Q: How can a small helical protein grip a surface where arginines, with their long, flexible, positively charged side chains, lie among a few hydrophobic residues? That is the problem posed by this site on the bacterial twitching motility protein PilT.

The target sequence is: MNRVLVDAGPLVAILSERDVCHRLCLRTLESLSGSPFSCWPVITEAAWLLRAYPGVVSLLLRRVSEGIPAMFPLSSLEARPIADLLKKYESMRPQLADASLVHLADRESIDTIFTLDRRDFSVYRSARNRRFRLIPDLP

The starting binder, 88 residues long, is: GPIARLDARYDRQLAPLEQQAVYQMQLLIRVDARIRALEASGDDPEALARAQARRAEIEAELARLQDQSGDLYDRYMIERRALERALS

Co-folded model of the target and the binder:
């Protein structure tokens, strides 16, 4: 029911059993009522992080084709709002993927981010200046 | 069975690594809040430098835990594959 956006960190952790957060992120994914949503800037970042592991980038792309995560499109018309977010948060040196997710959260009215990077996402705000709900909750 | 015992041993070894990683992430949240406060005030550059050094220590510990988890998994998979071959 509640839609969730997912960052690169959890996608990497889910695909790599060697990752110390693998089981945490898998449990979090399994707790969702539907597939989390993402975008190609996030997938690109995840692929970069996985580049050293043979075949895992192909597995990532197969999961995307199967709808995990589900993908929101981004057109060239959205480049300006995303650039504005990069400027707004420039002191934090945000990645394109972060700004893309914040933009999508506003566009799609999603308030929940599945991320392991709580530092940055605890600082980002929606267009209405609201905090994002971050999962997994830390115990 | 012998596979189940191996899996249980792996689970026992992994659990404290995950718990420590979660703990370090909680510490990172607190030190990042302190760094933001020190940056906003601008009053105490030595305190800021100490907080940044503390943050670097937490990041290094997270990296070490990641390496340990990877090593643990690699050894576990070698053992599991050998055991599966022995039982087939």
């Amino acid at each position: 029911m509640n839609r969730v956006l997912v960052d690169a960190g959890p996608l990497v952790a889910i695909l790599s059993e060697r990752d110390v957060c693998h089981r945490l992120c898998l449990r979090t994914l399994e707790s969702l009522s539907g597939s989390p949503f993402s975008c190609w800037p996030v997938i690109t970042e995840a692929a970069w992080l996985l580049r050293a592991y043979p075949g895992v980038v192909s597995l990532l792309l197969r999961r995307v084709s199967e709808g995990i995560p589900a993908m929101f499109p981004l057109s060239s018309l959205e480049a300006r709002p995303i650039a504005d977010l990069l400027k707004k948060y420039e002191s934090m040196r945000p990645q394109l993927a972060d700004a893309s997710l914040v933009h999508l959260a506003d566009r799609e009215s999603i308030d929940t981010i599945f991320t392991l990077d709580r530092r940055d996402f605890s600082v980002y705000r929606s267009a209405r200046n609201r905090r994002f709900r971050l999962i997994p909750d830390l115990p | 069975g012998p596979i189940a015992r191996l899996d249980a041993r792996y689970d026992r070894q992994l659990a404290p690594l995950e718990q420590q990683a979660v703990y370090q992430m909680q510490l990172l949240i607190r030190v990042d809040a302190r760094i933001r406060a020190l940056e906003a005030s601008g009053d105490d550059p030595e305190a800021l430098a100490r907080a940044q050094a503390r943050r670097a220590e937490i990041e290094a510990e997270l990296a070490r835990l990641q390496d340990q988890s990877g090593d643990l998994y690699d050894r576990y998979m070698i053992e599991r594959r050998a055991l599966e071959r022995a039982l087939s």

What holds the pair together at the outset?

A: Every structure and outcome described here is computed rather than measured. The binder's first helix runs past target R23, R27, V20, C21 and L138 toward R118 and R119. Its second helix meets the target loop from E17 to V20.

Q: The first variant is L14F. The leucine, on the binder's first helix, rests against target R23. What does an aromatic ring do there?

A: It is predicted to boost binding, and the variant becomes the best design so far. F14 also lies against R23, plausibly offering the arginine a broader, flatter surface. Elsewhere, binder E18 gains contact with target L24, while binder D74 packs less closely with target R18 but retains their salt bridge.

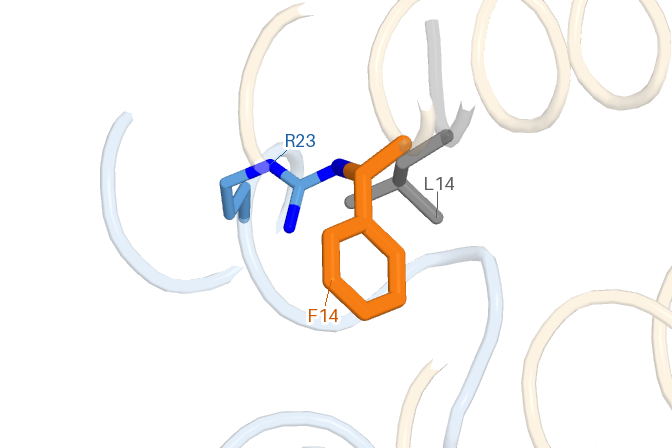
L14F is shown beside target R23, with the old side chain gray, the new one orange and target residues blue. Only one of the repeated predictions is pictured each time, with dashes for its possible hydrogen bonds; the text goes by what most predictions agree on, which may be fewer bonds.

Q: What about R30E, which reverses the charge of a first-helix residue that only grazes target P139?

A: Predicted binding is essentially unchanged, so R30 stays. The glutamate finds no lasting partner, and binder M25 loses touch with target L138. An acid seems to add little unless it reaches a positive group.

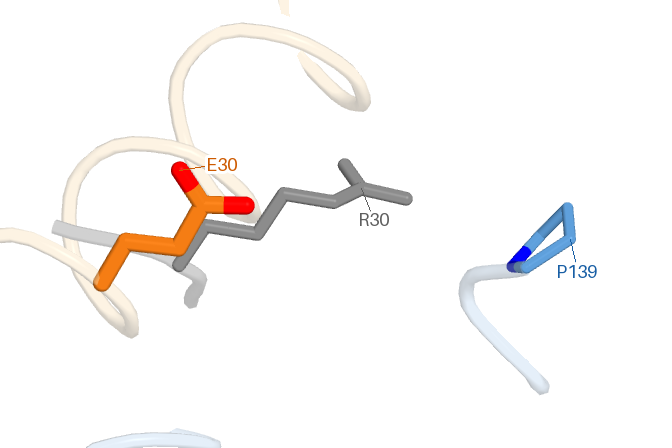
R30E is shown with target P139.

Q: In E18A/R55N/Y73F, binder E18 starts out salt-bridged to target R27, touching L24 and hydrogen-bonding to its backbone. Binder R55 sits near the like-charged target R119, and binder Y73 lies against target E17 and R18, hydrogen-bonding to E17. How does the trio fare?

A: The calculation strongly disfavors it and cannot place the binder reliably. Losing the glutamate's charge or the tyrosine's hydroxyl could be responsible, but the three substitutions cannot be separated here.

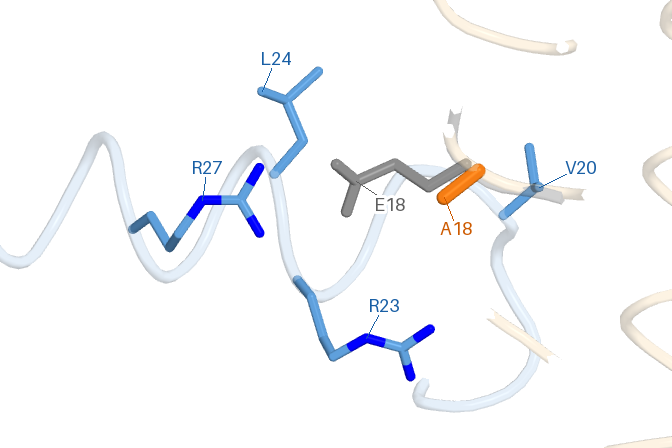
E18A is shown with target V20, R23, L24 and R27, the variant overlaid on the earlier design's pose.

Q: And A15Y/R30Y/Y73R? Binder A15 has no regular partner, R30 brushes target P139, and Y73 sits against target E17 and R18.

A: This combination is predicted to diminish binding sharply, again with no trustworthy docking arrangement. An arginine at 73 might be repelled by target R18, though either new tyrosine could also contribute.

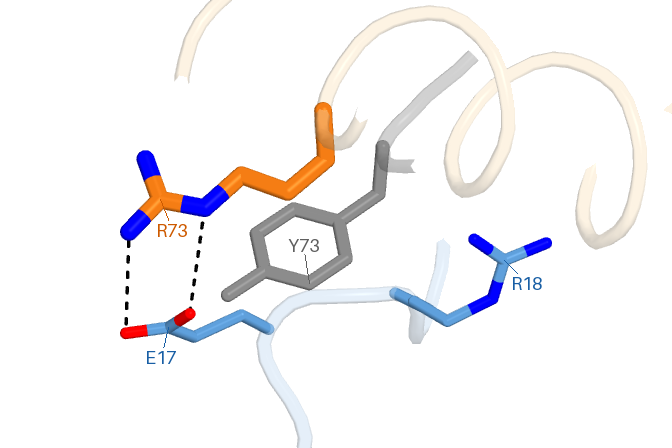
Y73R is shown with target E17 and R18.

Q: D74W replaces the second-helix aspartate that forms a salt bridge with target R18. Can tryptophan serve that arginine?

A: The variant is heavily disfavored by the calculation, and its position on the target is uncertain. Aromatic rings can stack with arginine, but this spot probably depends on the negative charge, or cannot accommodate such bulk.

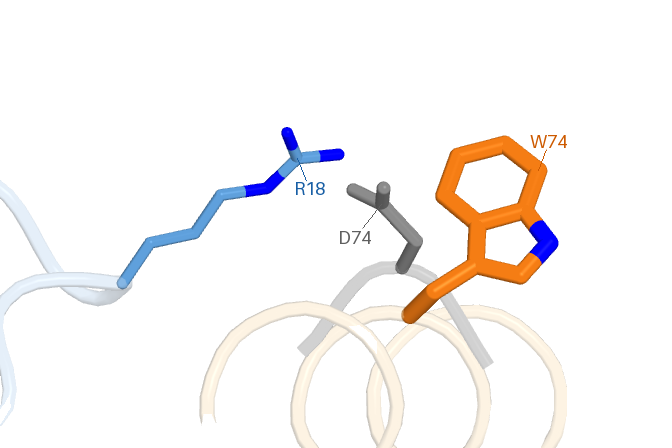
D74W is shown with target R18.

Q: D74F puts a smaller ring in place of the same salt-bridging aspartate. What follows?

A: Predicted binding again drops steeply, and D74 is retained. F74 makes no persistent contact with the target. Hydrogen bonds also disappear between binder G70's backbone and target R18, and between binder E18 and target L24's backbone. The aspartate may hold R18 in position for neighboring interactions.

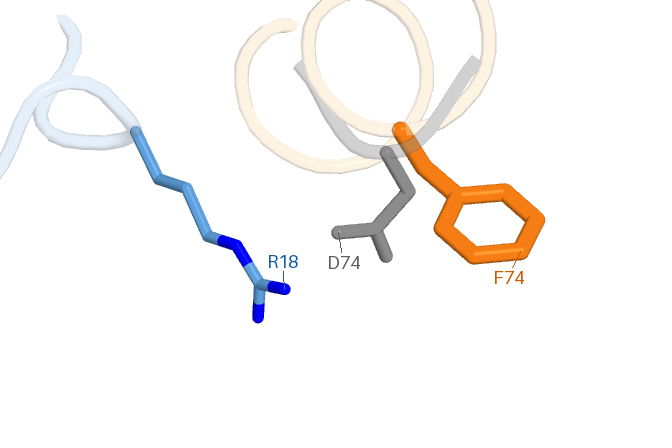
D74F is shown with target R18.

Q: Binder M25, on the first helix, nestles against target C21 and L138. How does M25F compare?

A: It is predicted to diminish binding greatly and is dropped. The phenylalanine touches C21 but no longer L138. Both side chains are hydrophobic, so shape is the likely issue: methionine can bend to fit where a rigid ring cannot.

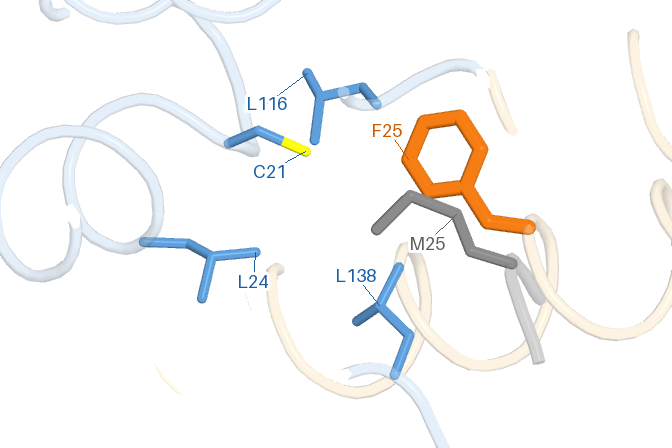
M25F is shown with target C21, L24, L116 and L138.

Q: One helical turn along, binder I29 leans on target R118. What comes of I29Y?

A: The calculation has no real preference, so isoleucine remains. Tyrosine keeps the R118 contact and also reaches target S122. There appears to be room here, but the added contact brings no clear gain.

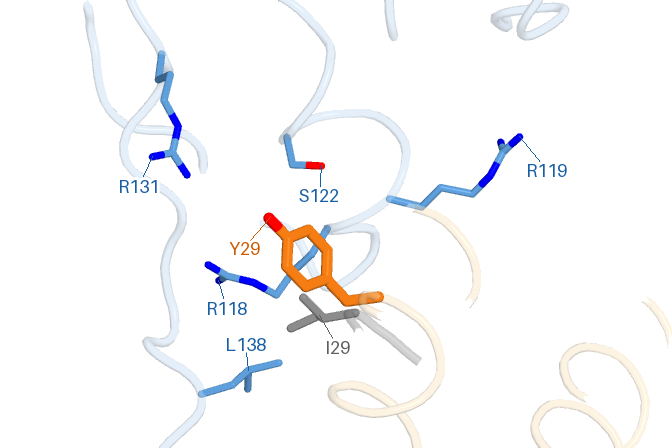
I29Y is shown with target R118, R119, S122, R131 and L138.

Q: On the second helix, binder S69 touches target V20 and hydrogen-bonds to the backbone of target R18. What happens when S69A removes its hydroxyl?

A: That is disfavored by the calculation, and the serine is kept. Alanine still touches V20 but cannot make the side-chain hydrogen bond, which probably explains the cost. Binder Q66 picks up a bond to the R18 backbone while losing its packing against V20, a rearrangement that apparently does not compensate.

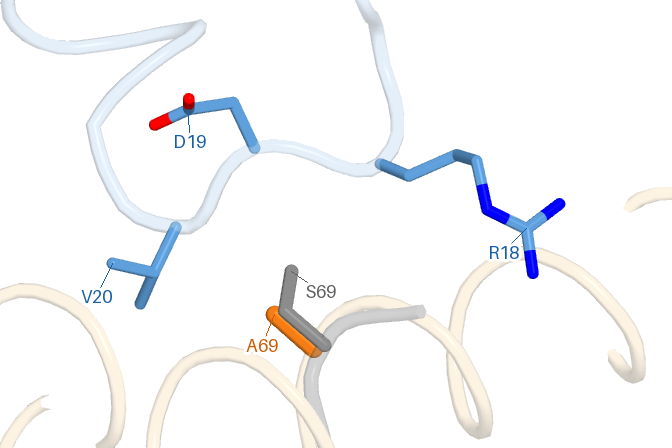
S69A is shown with target R18, D19 and V20.

Q: Consider Q26R/Q66N/S88Q. Binder Q26 touches target L138. Binder Q66 contacts target D19 and V20 and hydrogen-bonds to V20's backbone. S88, at the binder's tail, has no stable partner. What is the result?

A: Together they are predicted to boost binding, and all three enter the best design so far. R26 lies along L138 and P139 and hydrogen-bonds to P139's backbone. The shorter N66 gives up D19 but preserves both interactions with V20, while Q88 stays unengaged. Arginine's reach toward the end of the target chain may help, though no single substitution can be credited.

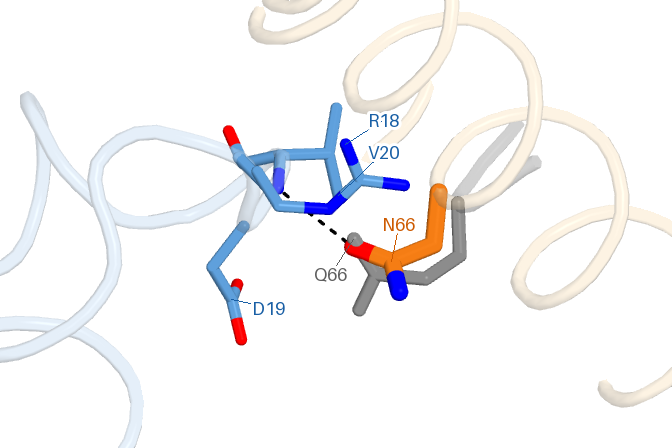
Q66N is shown with target R18, D19 and V20.

Q: P16R changes a first-helix proline that makes no sustained contact with the target. Does it matter?

A: The calculation favors it, making this the best design so far. The new arginine does not engage the target either, but the salt bridge from binder D11 to target R23, present at the start and since lapsed, returns. Proline lacks the backbone NH needed for helical hydrogen bonding, so replacing it may steady this stretch of helix.

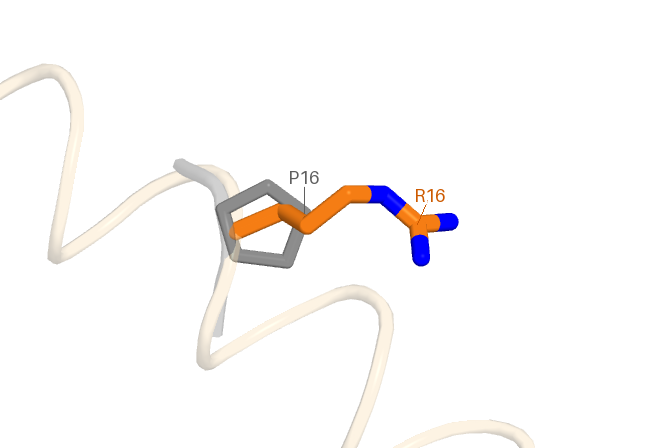
P16R is shown, with no target residue near enough to be drawn.

Q: Binder E18 pairs with target R27, touches target L24 and hydrogen-bonds to its backbone. What does the hydrophobic substitution E18L do on its own?

A: A large loss of binding is predicted. Leucine maintains the L24 contact but forms neither polar interaction. The binder shifts on the target, and its N66 stops packing against target V20. This suggests that the carboxylate helps fix the binder's overall placement.

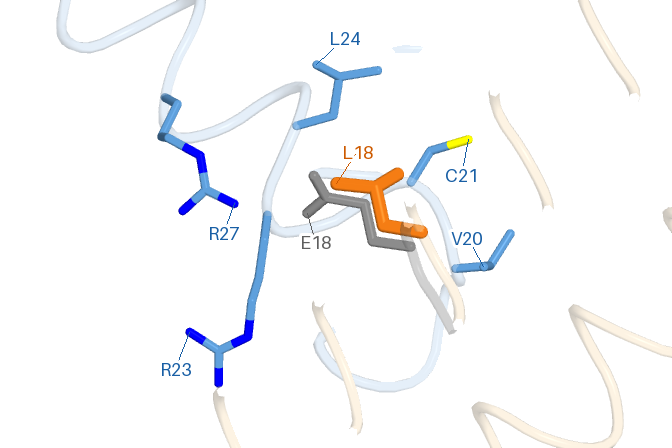
E18L is shown with target V20, C21, R23, L24 and R27.

Q: And E18R, which gives that same partner of target R27 and L24 a long, positive side chain?

A: It too is strongly disfavored by the calculation, so E18 stays. The binder's arginine still touches L24, but now brings positive charge close to target R23 and R27, where repulsion is likely. Alanine, leucine and arginine at this position all lack the negative charge, and all occur in variants that fare poorly.

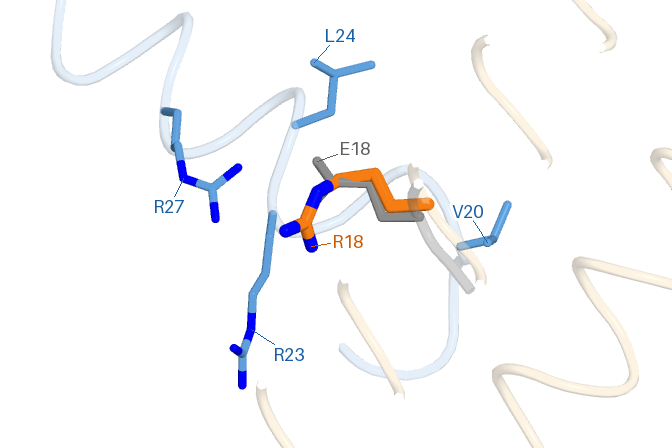
E18R is shown with target V20, R23, L24 and R27.

Q: Next door, binder L17 only skims target V20. What is the effect of L17Y?

A: Binding is predicted to stay about level, and the substitution is not carried forward. Tyrosine likewise hardly reaches V20, suggesting a peripheral position. The salt bridge between binder D11 and target R23 disappears without an evident penalty, so that pairing may not be what accounts for the gain from P16R.

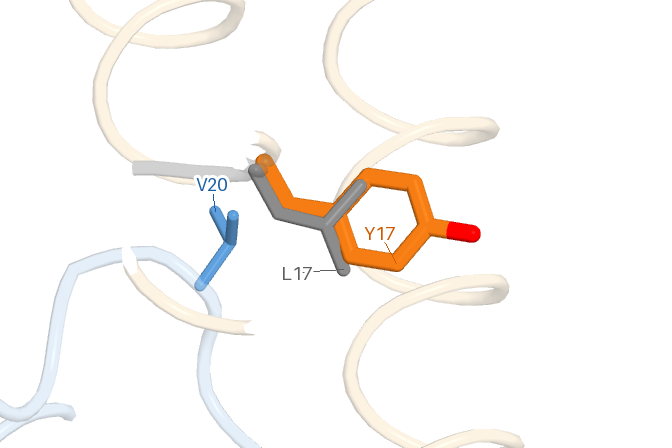
L17Y is shown with target V20.

Q: Take R26V/S69Y/G70A. Binder R26 engages target L138 and P139, S69 meets target V20 and the R18 backbone, and G70 uses its own backbone to hydrogen-bond with target R18. Where does this lead?

A: The set is predicted to diminish binding severely, leaving no dependable model of the complex. Valine cannot reproduce R26's hydrogen bond, and even alanine's methyl group might crowd the close approach at 70. The tyrosine adds bulk nearby, so the cause is unresolved.

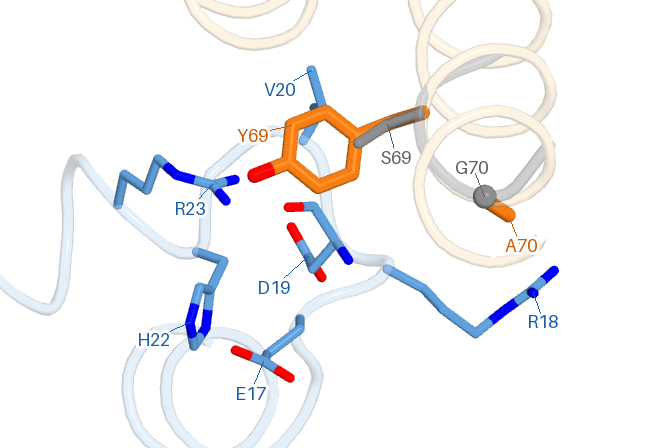
S69Y and G70A are shown with target E17, R18, D19, V20, H22 and R23, the variant overlaid on the earlier design's pose.

Q: What does S69Y do alone, replacing the serine that touches target V20 and bonds to the R18 backbone?

A: It is neither favored nor disfavored by the calculation, and S69 remains. Tyrosine spreads across target R18, D19 and V20 and hydrogen-bonds to R23. Those contacts may offset the loss of the serine's bond, along with the bonds from binder E18 and G70 to the backbones of target L24 and R18, respectively. Alanine offered no such replacement. The preceding variant's decline therefore probably involves R26V, G70A or an interplay among its substitutions.

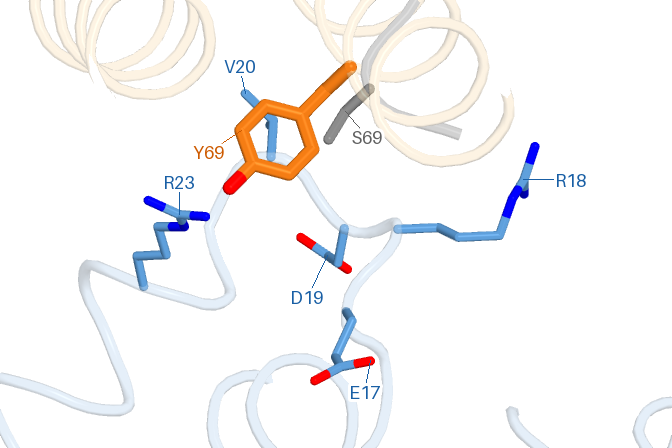
S69Y is shown with target E17, R18, D19, V20 and R23.

Q: L65V shortens a second-helix leucine that makes glancing contact with target V20. How does it do?

A: Predicted binding hardly moves, and leucine is retained. Valine is just as marginal to V20, consistent with a position at the interface's edge.

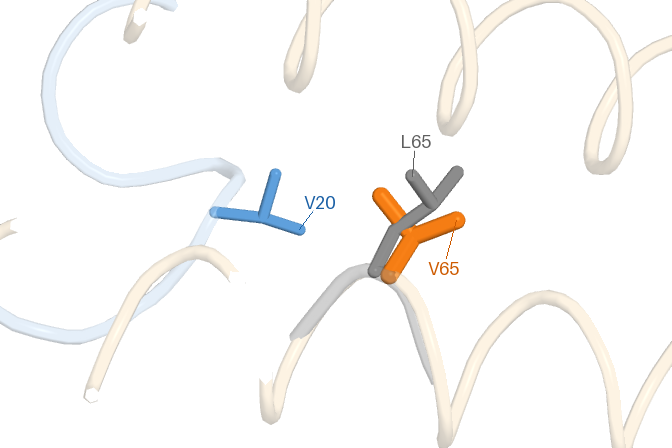
L65V is shown with target V20.

Q: Which design comes out best overall?

A: The one carrying L14F/P16R/Q26R/Q66N/S88Q. It is predicted to bind far better than the starting design, and its interface is modelled with confidence.

Its sequence is: GPIARLDARYDRQFARLEQQAVYQMRLLIRVDARIRALEASGDDPEALARAQARRAEIEAELARLNDQSGDLYDRYMIERRALERALQ

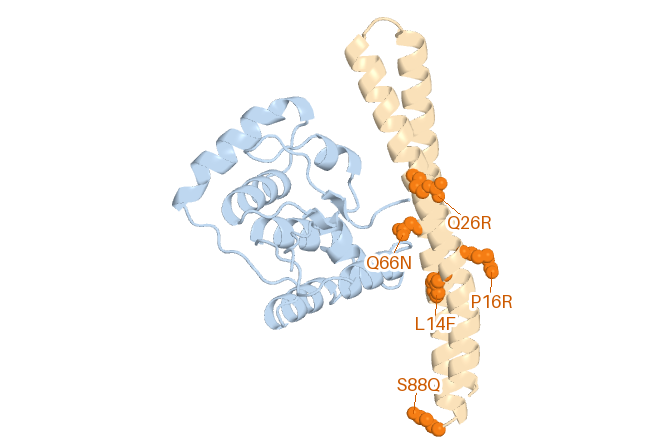
The final complex is shown with the target pale blue, the binder pale orange and side chains that differ from the start as orange spheres.

Q: What, then, does this target want from a binder?

A: The predictions favor acids placed to meet specific arginines: binder E18 for target R27, and binder D74 for target R18. They also favor an aromatic ring at binder 14 against target R23, a flexible methionine at 25 between target C21 and L138, and a helix-compatible residue instead of proline at 16.

Along the target's E17 to V20 loop, the preferred design uses hydrogen bonds from binder N66, S69, G70 and Y73, while binder R26 holds target L138 and P139. At 69, serine and tyrosine do comparably well, and alanine less so. Support for N66, G70, Y73 and R26 is less direct, because they change only in combinations.

The substitutions tried at binder 17, 29, 30 and 65 make little predicted difference. What the predictions warn against is a hydrophobic or positive side chain at 18, an aromatic replacement for the acid at 74, and a rigid ring at 25.